Engineer: A tryptophan on a strand of the target lies against the binder's first helix. The target is a glycolipid-binding protein from Pseudomonadota, possibly one domain of it, and the design is a 92-residue minibinder.

Target: MITTAMWRRLDTPGHDVASLVQSDTGWLLHGVAVFLHELGPASVEYSVDLDPTWQTRGGHVRGHVAGNKFNHVITRDVDGWYLDGVLSAGTEQPCDLDYGFTPATNLQQLRRLALAPGRTAELSVVWFDIGVTALAVLPQRYERRGDTSYWYEAPTIPYEGLLDIAANGFVRLYPSLWAMESP

Starting binder: DEEKEEAELEIFFVKGKRHLRRIALRLVEEGLNEEPKKLIKKFIKVLDKYKGDEKARRLKKAIQKFVRKIAKIGNKEEQLEELRKFFKKINQ

In silico complex, binder last:
Amino acid sequence: MITTAMWRRLDTPGHDVASLVQSDTGWLLHGVAVFLHELGPASVEYSVDLDPTWQTRGGHVRGHVAGNKFNHVITRDVDGWYLDGVLSAGTEQPCDLDYGFTPATNLQQLRRLALAPGRTAELSVVWFDIGVTALAVLPQRYERRGDTSYWYEAPTIPYEGLLDIAANGFVRLYPSLWAMESP
Amino acid sequence: DEEKEEAELEIFFVKGKRHLRRIALRLVEEGLNEEPKKLIKKFIKVLDKYKGDEKARRLKKAIQKFVRKIAKIGNKEEQLEELRKFFKKINQ
Repeated sequence: MITTAMWRRLDTPGHDVASLVQSDTGWLLHGVAVFLHELGPASVEYSVDLDPTWQTRGGHVRGHVAGNKFNHVITRDVDGWYLDGVLSAGTEQPCDLDYGFTPATNLQQLRRLALAPGRTAELSVVWFDIGVTALAVLPQRYERRGDTSYWYEAPTIPYEGLLDIAANGFVRLYPSLWAMESP
Repeated sequence: DEEKEEAELEIFFVKGKRHLRRIALRLVEEGLNEEPKKLIKKFIKVLDKYKGDEKARRLKKAIQKFVRKIAKIGNKEEQLEELRKFFKKINQ
């Protein structure tokens, strides 16, 4: 079964398409974002490899920004998370991967948390965005306020907003940053 | 710890500036509405954690100056011009 979504960026020109595919070993989240980065036009292909319980095994990000190519592999083990084979300091605890250039990775975070209405969870995610030299830890908080709505906070950014989640589990509205293209 | 703090600032300057631009636009479009003002205060609070960093201090000053100017200007066209100046300043 293949689940898909497409988004428009609300702050700069851009679009993003993602798919979630079930495999023998869990799930594969894959997507492509095309957008105007502050350095120039960007084309970014990304993936997140997930086990059957939505735990992240790793990820891959490749493409180019302003004509400069990049290709990054993200892995994890008991000691933490690695960017291109190099351990990123302080990443021993987080279980989830977050790509700053796409709303797609909120899906597996919410699937793993499995919040009932009215419940909250605090977590830290491993954050990657284009141009970083090490993975970083981003504290977050989710509160499920309704069937499709989650209050979301990332205080160190800071960011807060009421996320709207589509029936397929992908973000429908990420306030100020992304909106799903119909339906 | 220094490497960890540097990484946290990188998240802020990469992801936070995108959000800040949207909040600043809301301040102009919505007329200093309670919600965008509250979010600006949270931004300043985060920047105060990193007051030893010159980029963080410059950004804080730029935000405060922008808010003060928008509050004094009654003309929407002039407020949009101040927004454009603010965007230029925070991209440096």

What surrounds that tryptophan?

Analyst: It is W127, which forms a nonpolar patch with the target's A136 and L138. Binder helix 1 crosses this patch and reaches the target's D11 and E38, while helix 2 meets its P158 and E160. All structures and binding effects here are predictions, with no binder made or tested.

Engineer: The first step is R26K, on binder helix 1.

Analyst: The calculation is indifferent, so the starting design remains the current lead. R26 only grazes the target's S176, and lysine finds no lasting partner. A new salt bridge between binder K17 and target E38 brings no net gain.

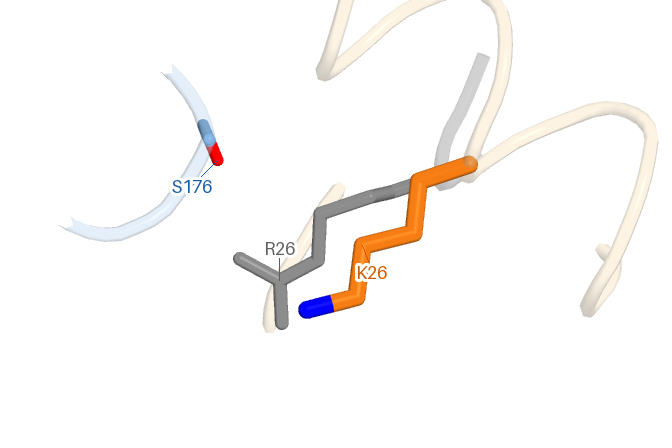
R26K beside target S176, with the old side chain gray, the new one orange and target residues blue. Only one of the repeated predictions is pictured each time, with dashes for its possible hydrogen bonds; the text counts only contacts that most of the models share.

Engineer: What about R22A?

Analyst: It is favored by the calculation and becomes the current lead. Arginine hydrogen-bonds to the target's L10 backbone and rests against D11 and S176, whereas alanine only skims this area. Binder K15 loses its salt bridge to target D98, but binder H19 gains a hydrogen bond to the target's P158 backbone. Perhaps the shorter side chain lets the helix settle differently.

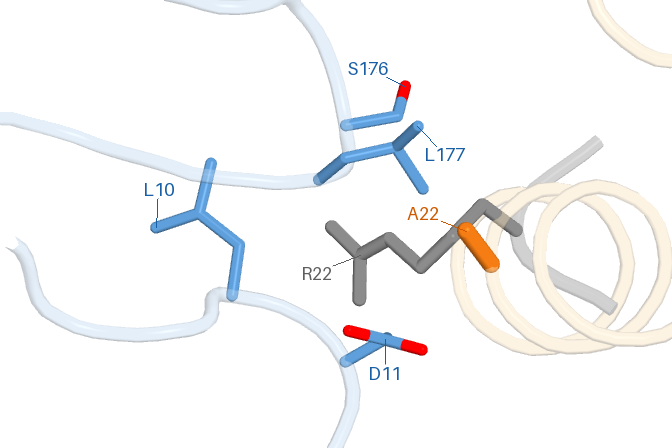
R22A with target L10, D11, S176 and L177.

Engineer: And R21W+A22G?

Analyst: The pair is strongly disfavored, with no reliable bound arrangement predicted. Tryptophan cannot keep R21's salt bridge to target E38, and glycine tends to loosen helices. Either could be responsible.

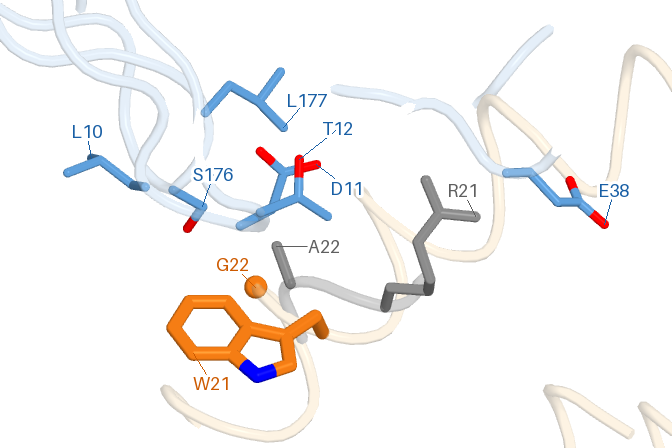
R21W+A22G near target D11, E38, S176 and L177.

Engineer: How does G16D fare?

Analyst: The calculation disfavors it heavily and cannot place the binder with confidence. G16, on helix 1, just brushes the target's I157, so aspartate may force bulk and charge against a nonpolar loop.

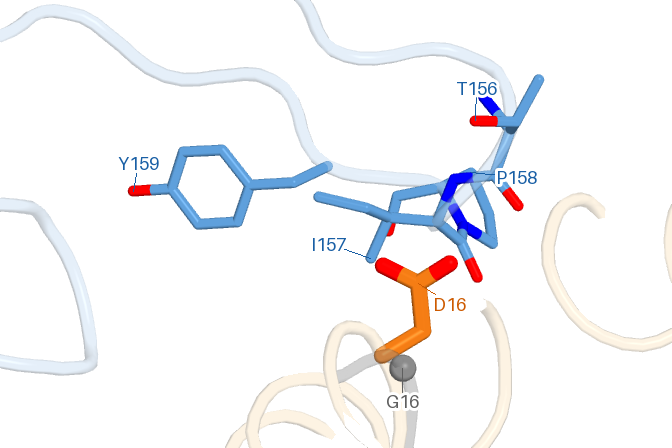
G16D, laid onto the earlier design's pose, with target T156, I157, P158 and Y159.

Engineer: And the opposite charge, G16R?

Analyst: Also strongly disfavored, again without a dependable placement. Since both charges fare badly, lack of room is a plausible cause, though no neutral swap checks that.

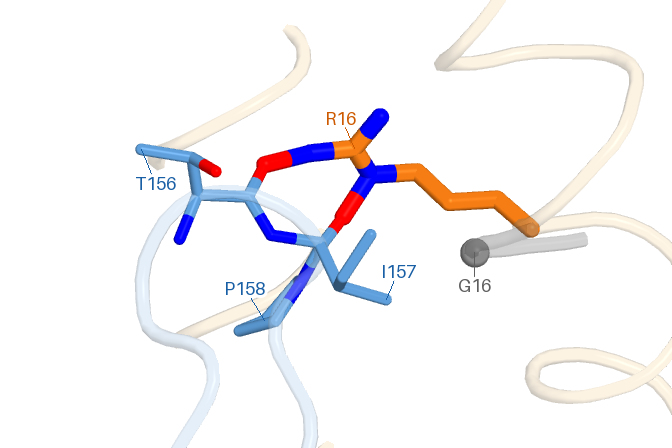
G16R with target T156, I157 and P158.

Engineer: Next door is K15A.

Analyst: The calculation favors this one, and it joins R22A in the current lead. Lysine, already without its salt bridge, lies against the target's W127 and I157. Alanine keeps the I157 contact, probably sparing the cost of burying a long, charged side chain.

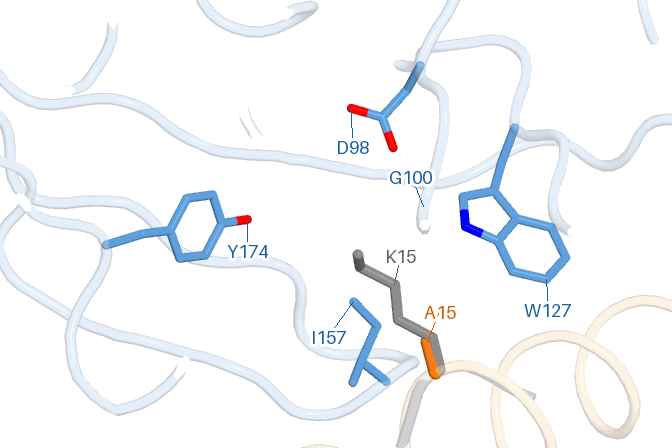
K15A among target D98, G100, W127, I157 and Y174.

Engineer: What does H19T do?

Analyst: It comes out about even and is not kept. Threonine reproduces histidine's hydrogen bond to the target's P158 backbone and its contact with Y159, so the ring seems dispensable. Binder F12 slips off P158.

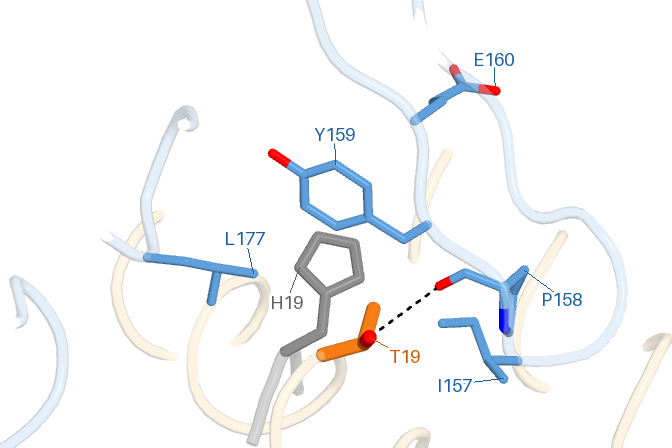
H19T with target I157, P158, Y159, E160 and L177.

Engineer: Now A15L.

Analyst: Disfavored by the calculation, so alanine stays. Leucine reaches the target's G100 and W127 as well as I157, and binder E10 and I11 add contacts too. Those gains don't explain the drop, but the larger side chain may keep the helix from seating well.

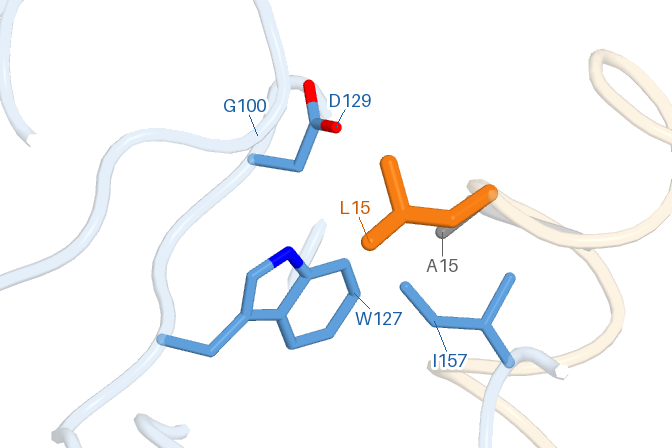
A15L with target G100, W127, D129 and I157.

Engineer: What happens with I11M?

Analyst: This swap is favored and enters the current lead. Methionine retains isoleucine's contacts with the target's W127, A136 and L138 and extends to I157. Binder E10 gains hydrogen bonds to target T133, while binder F12 leaves P158. A flexible, unbranched side chain may follow this nonpolar surface more closely.

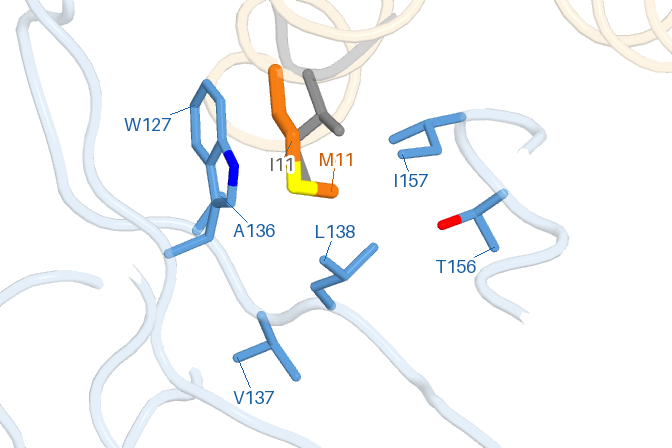
I11M with target W127, A136, L138 and I157.

Engineer: One helical turn earlier, A7L?

Analyst: The calculation disfavors it, and A7 remains. Alanine sits against the target's A136, but leucine loses that contact and only grazes A134 and L135. It seems too big for the spot, even though binder F12 regains target P158.

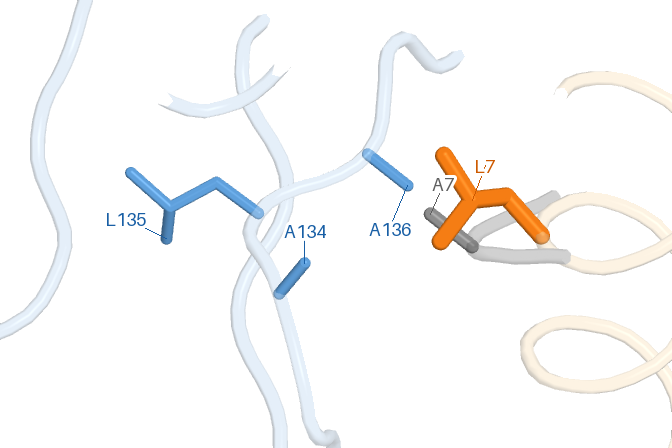
A7L with target A134, L135 and A136.

Engineer: Over on helix 4, N91L?

Analyst: Neither favored nor disfavored, so asparagine stays. Both side chains lean on the target's E38, and extra nonpolar surface probably offers little to an acidic neighbor.

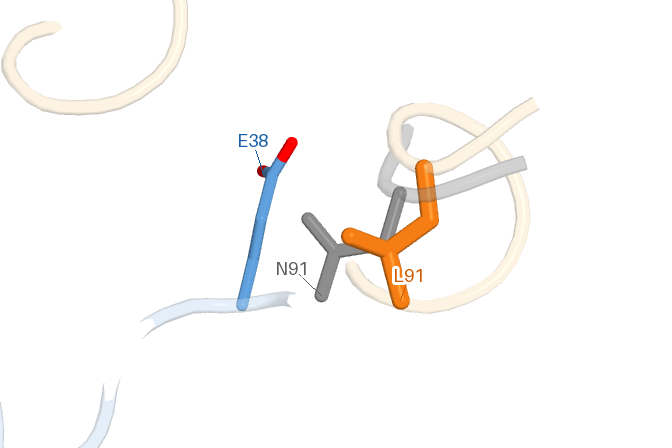
N91L beside target E38.

Engineer: How about K4L+A15F, both on helix 1?

Analyst: Together they are disfavored, leaving the current lead unchanged. Position 4 touches the target's A89 either way. At 15, phenylalanine keeps I157 but trades W127, which alanine now touches, for L138 and Y159. Binder K42 also loses some contact with target E160. Crowding at 15 would agree with A15L, but K4L may contribute.

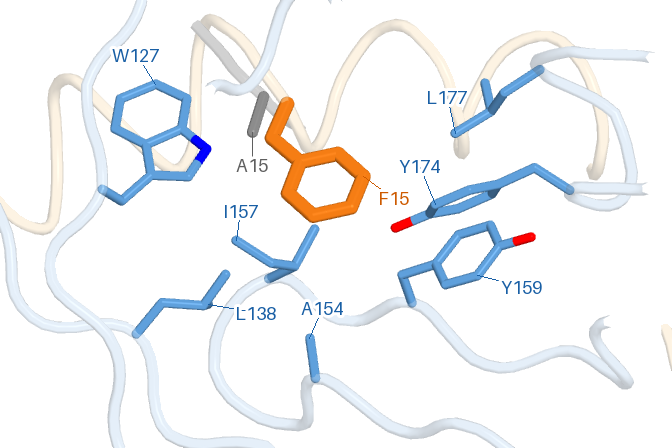
A15F with target W127, L138, I157 and Y159.

Engineer: And M11F+N91M?

Analyst: The calculation disfavors that combination by a wide margin. Phenylalanine meets the same target residues as M11, and position 91 still touches E38. However, binder A7 loses target A136, and binder A15 loses target I157. A rigid ring might prop the helix away, though neither swap is seen alone.

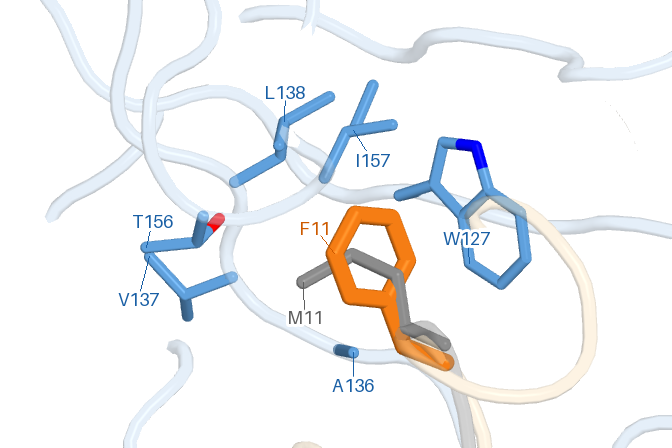
M11F with target W127, A136, L138 and I157.

Engineer: What of H19V+K38R, spanning helices 1 and 2?

Analyst: They are favored by the calculation, and both go into the current lead. Valine gives up the hydrogen bond to the target's P158 backbone but nestles against I157 and Y159. Binder K38 has no stable partner, whereas R38 forms a salt bridge with target E160. Both changes suit their surroundings, so the credit cannot be divided.

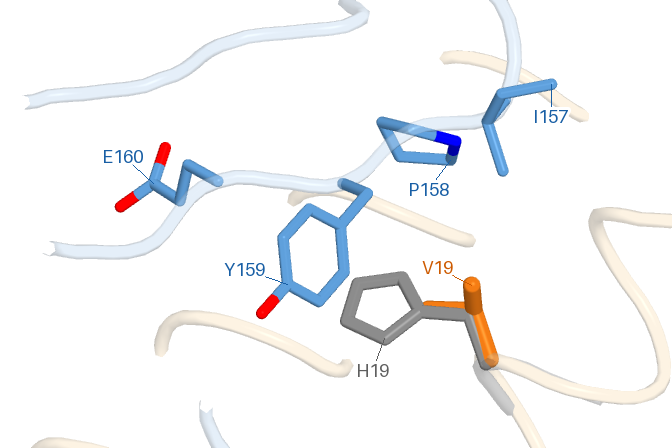
H19V with target I157, P158, Y159 and E160.

Engineer: Further along helix 2, L39Y?

Analyst: The result is roughly level, so leucine stays. Tyrosine exchanges contact with target E160 for contact with P158 and a hydrogen bond to its backbone. Binder R26 gains a hydrogen bond to target S176, while binder R18 and V19 lose some contact with target D11 and I157, respectively. These and other shifts appear to cancel.

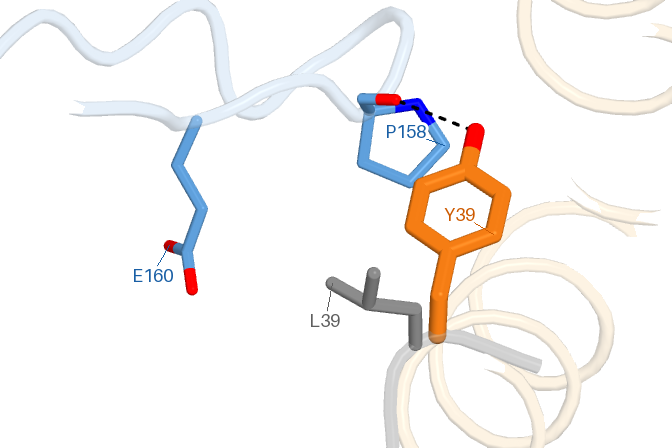
L39Y with target P158 and E160.

Engineer: And M11E?

Analyst: It is disfavored, and methionine is retained. Glutamate still meets the target's W127, A136 and L138 and reaches I157, which M11 no longer touches in the current lead. Putting a charge on that nonpolar patch is likely costly. Binder K4 also loses target A89.

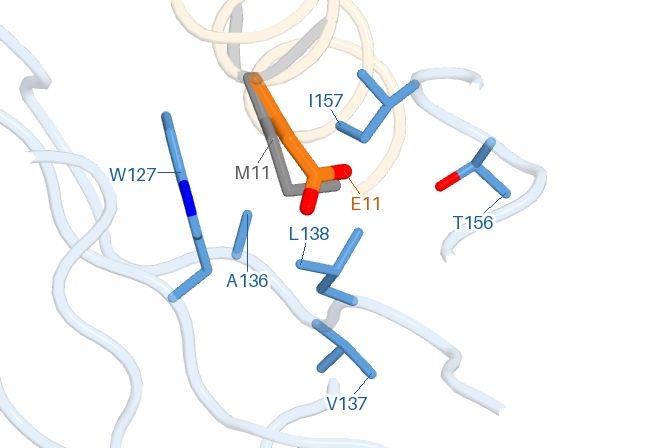
M11E with target W127, A136, L138 and I157.

Engineer: Which design is best overall?

Analyst: The one carrying I11M+K15A+H19V+R22A+K38R. The calculation favors it far above the start and predicts its interface with confidence.

Final binder: DEEKEEAELEMFFVAGKRVLRAIALRLVEEGLNEEPKRLIKKFIKVLDKYKGDEKARRLKKAIQKFVRKIAKIGNKEEQLEELRKFFKKINQ

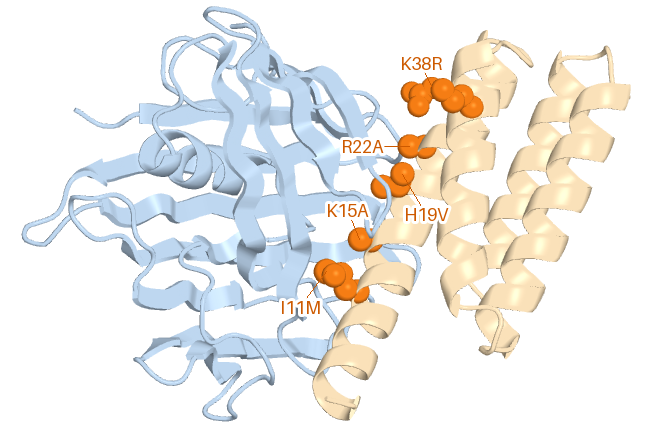
The final complex, with the target pale blue, the binder pale orange and side chains changed from the start as orange spheres.

Engineer: So what does this target want from a binder?

Analyst: The predictions favor a close-lying helix 1, with flexible, nonpolar M11 on the target's W127, A136 and L138. Around it they favor small side chains: alanine at 7, 15 and 22, and glycine at 16. Binder V19 suits the target's I157 and Y159, although its benefit is seen only alongside R38. Binder F12, V14, F43 and V46 add nonpolar contact, but no swap probes them.

Positive side chains meet the target's acidic residues in the final model: binder K17 and R21 pair with E38, R18 with D11, and R38 and K42 with E160.

The predictions argue against bulk at binder positions 7 and 15, negative charge at 11, and either charge at 16. An aromatic ring at 11 and the R21W+A22G pair also look risky, though those effects are not isolated. Extra contacts alone do not reliably improve predicted binding, and fitting the available space appears to matter more.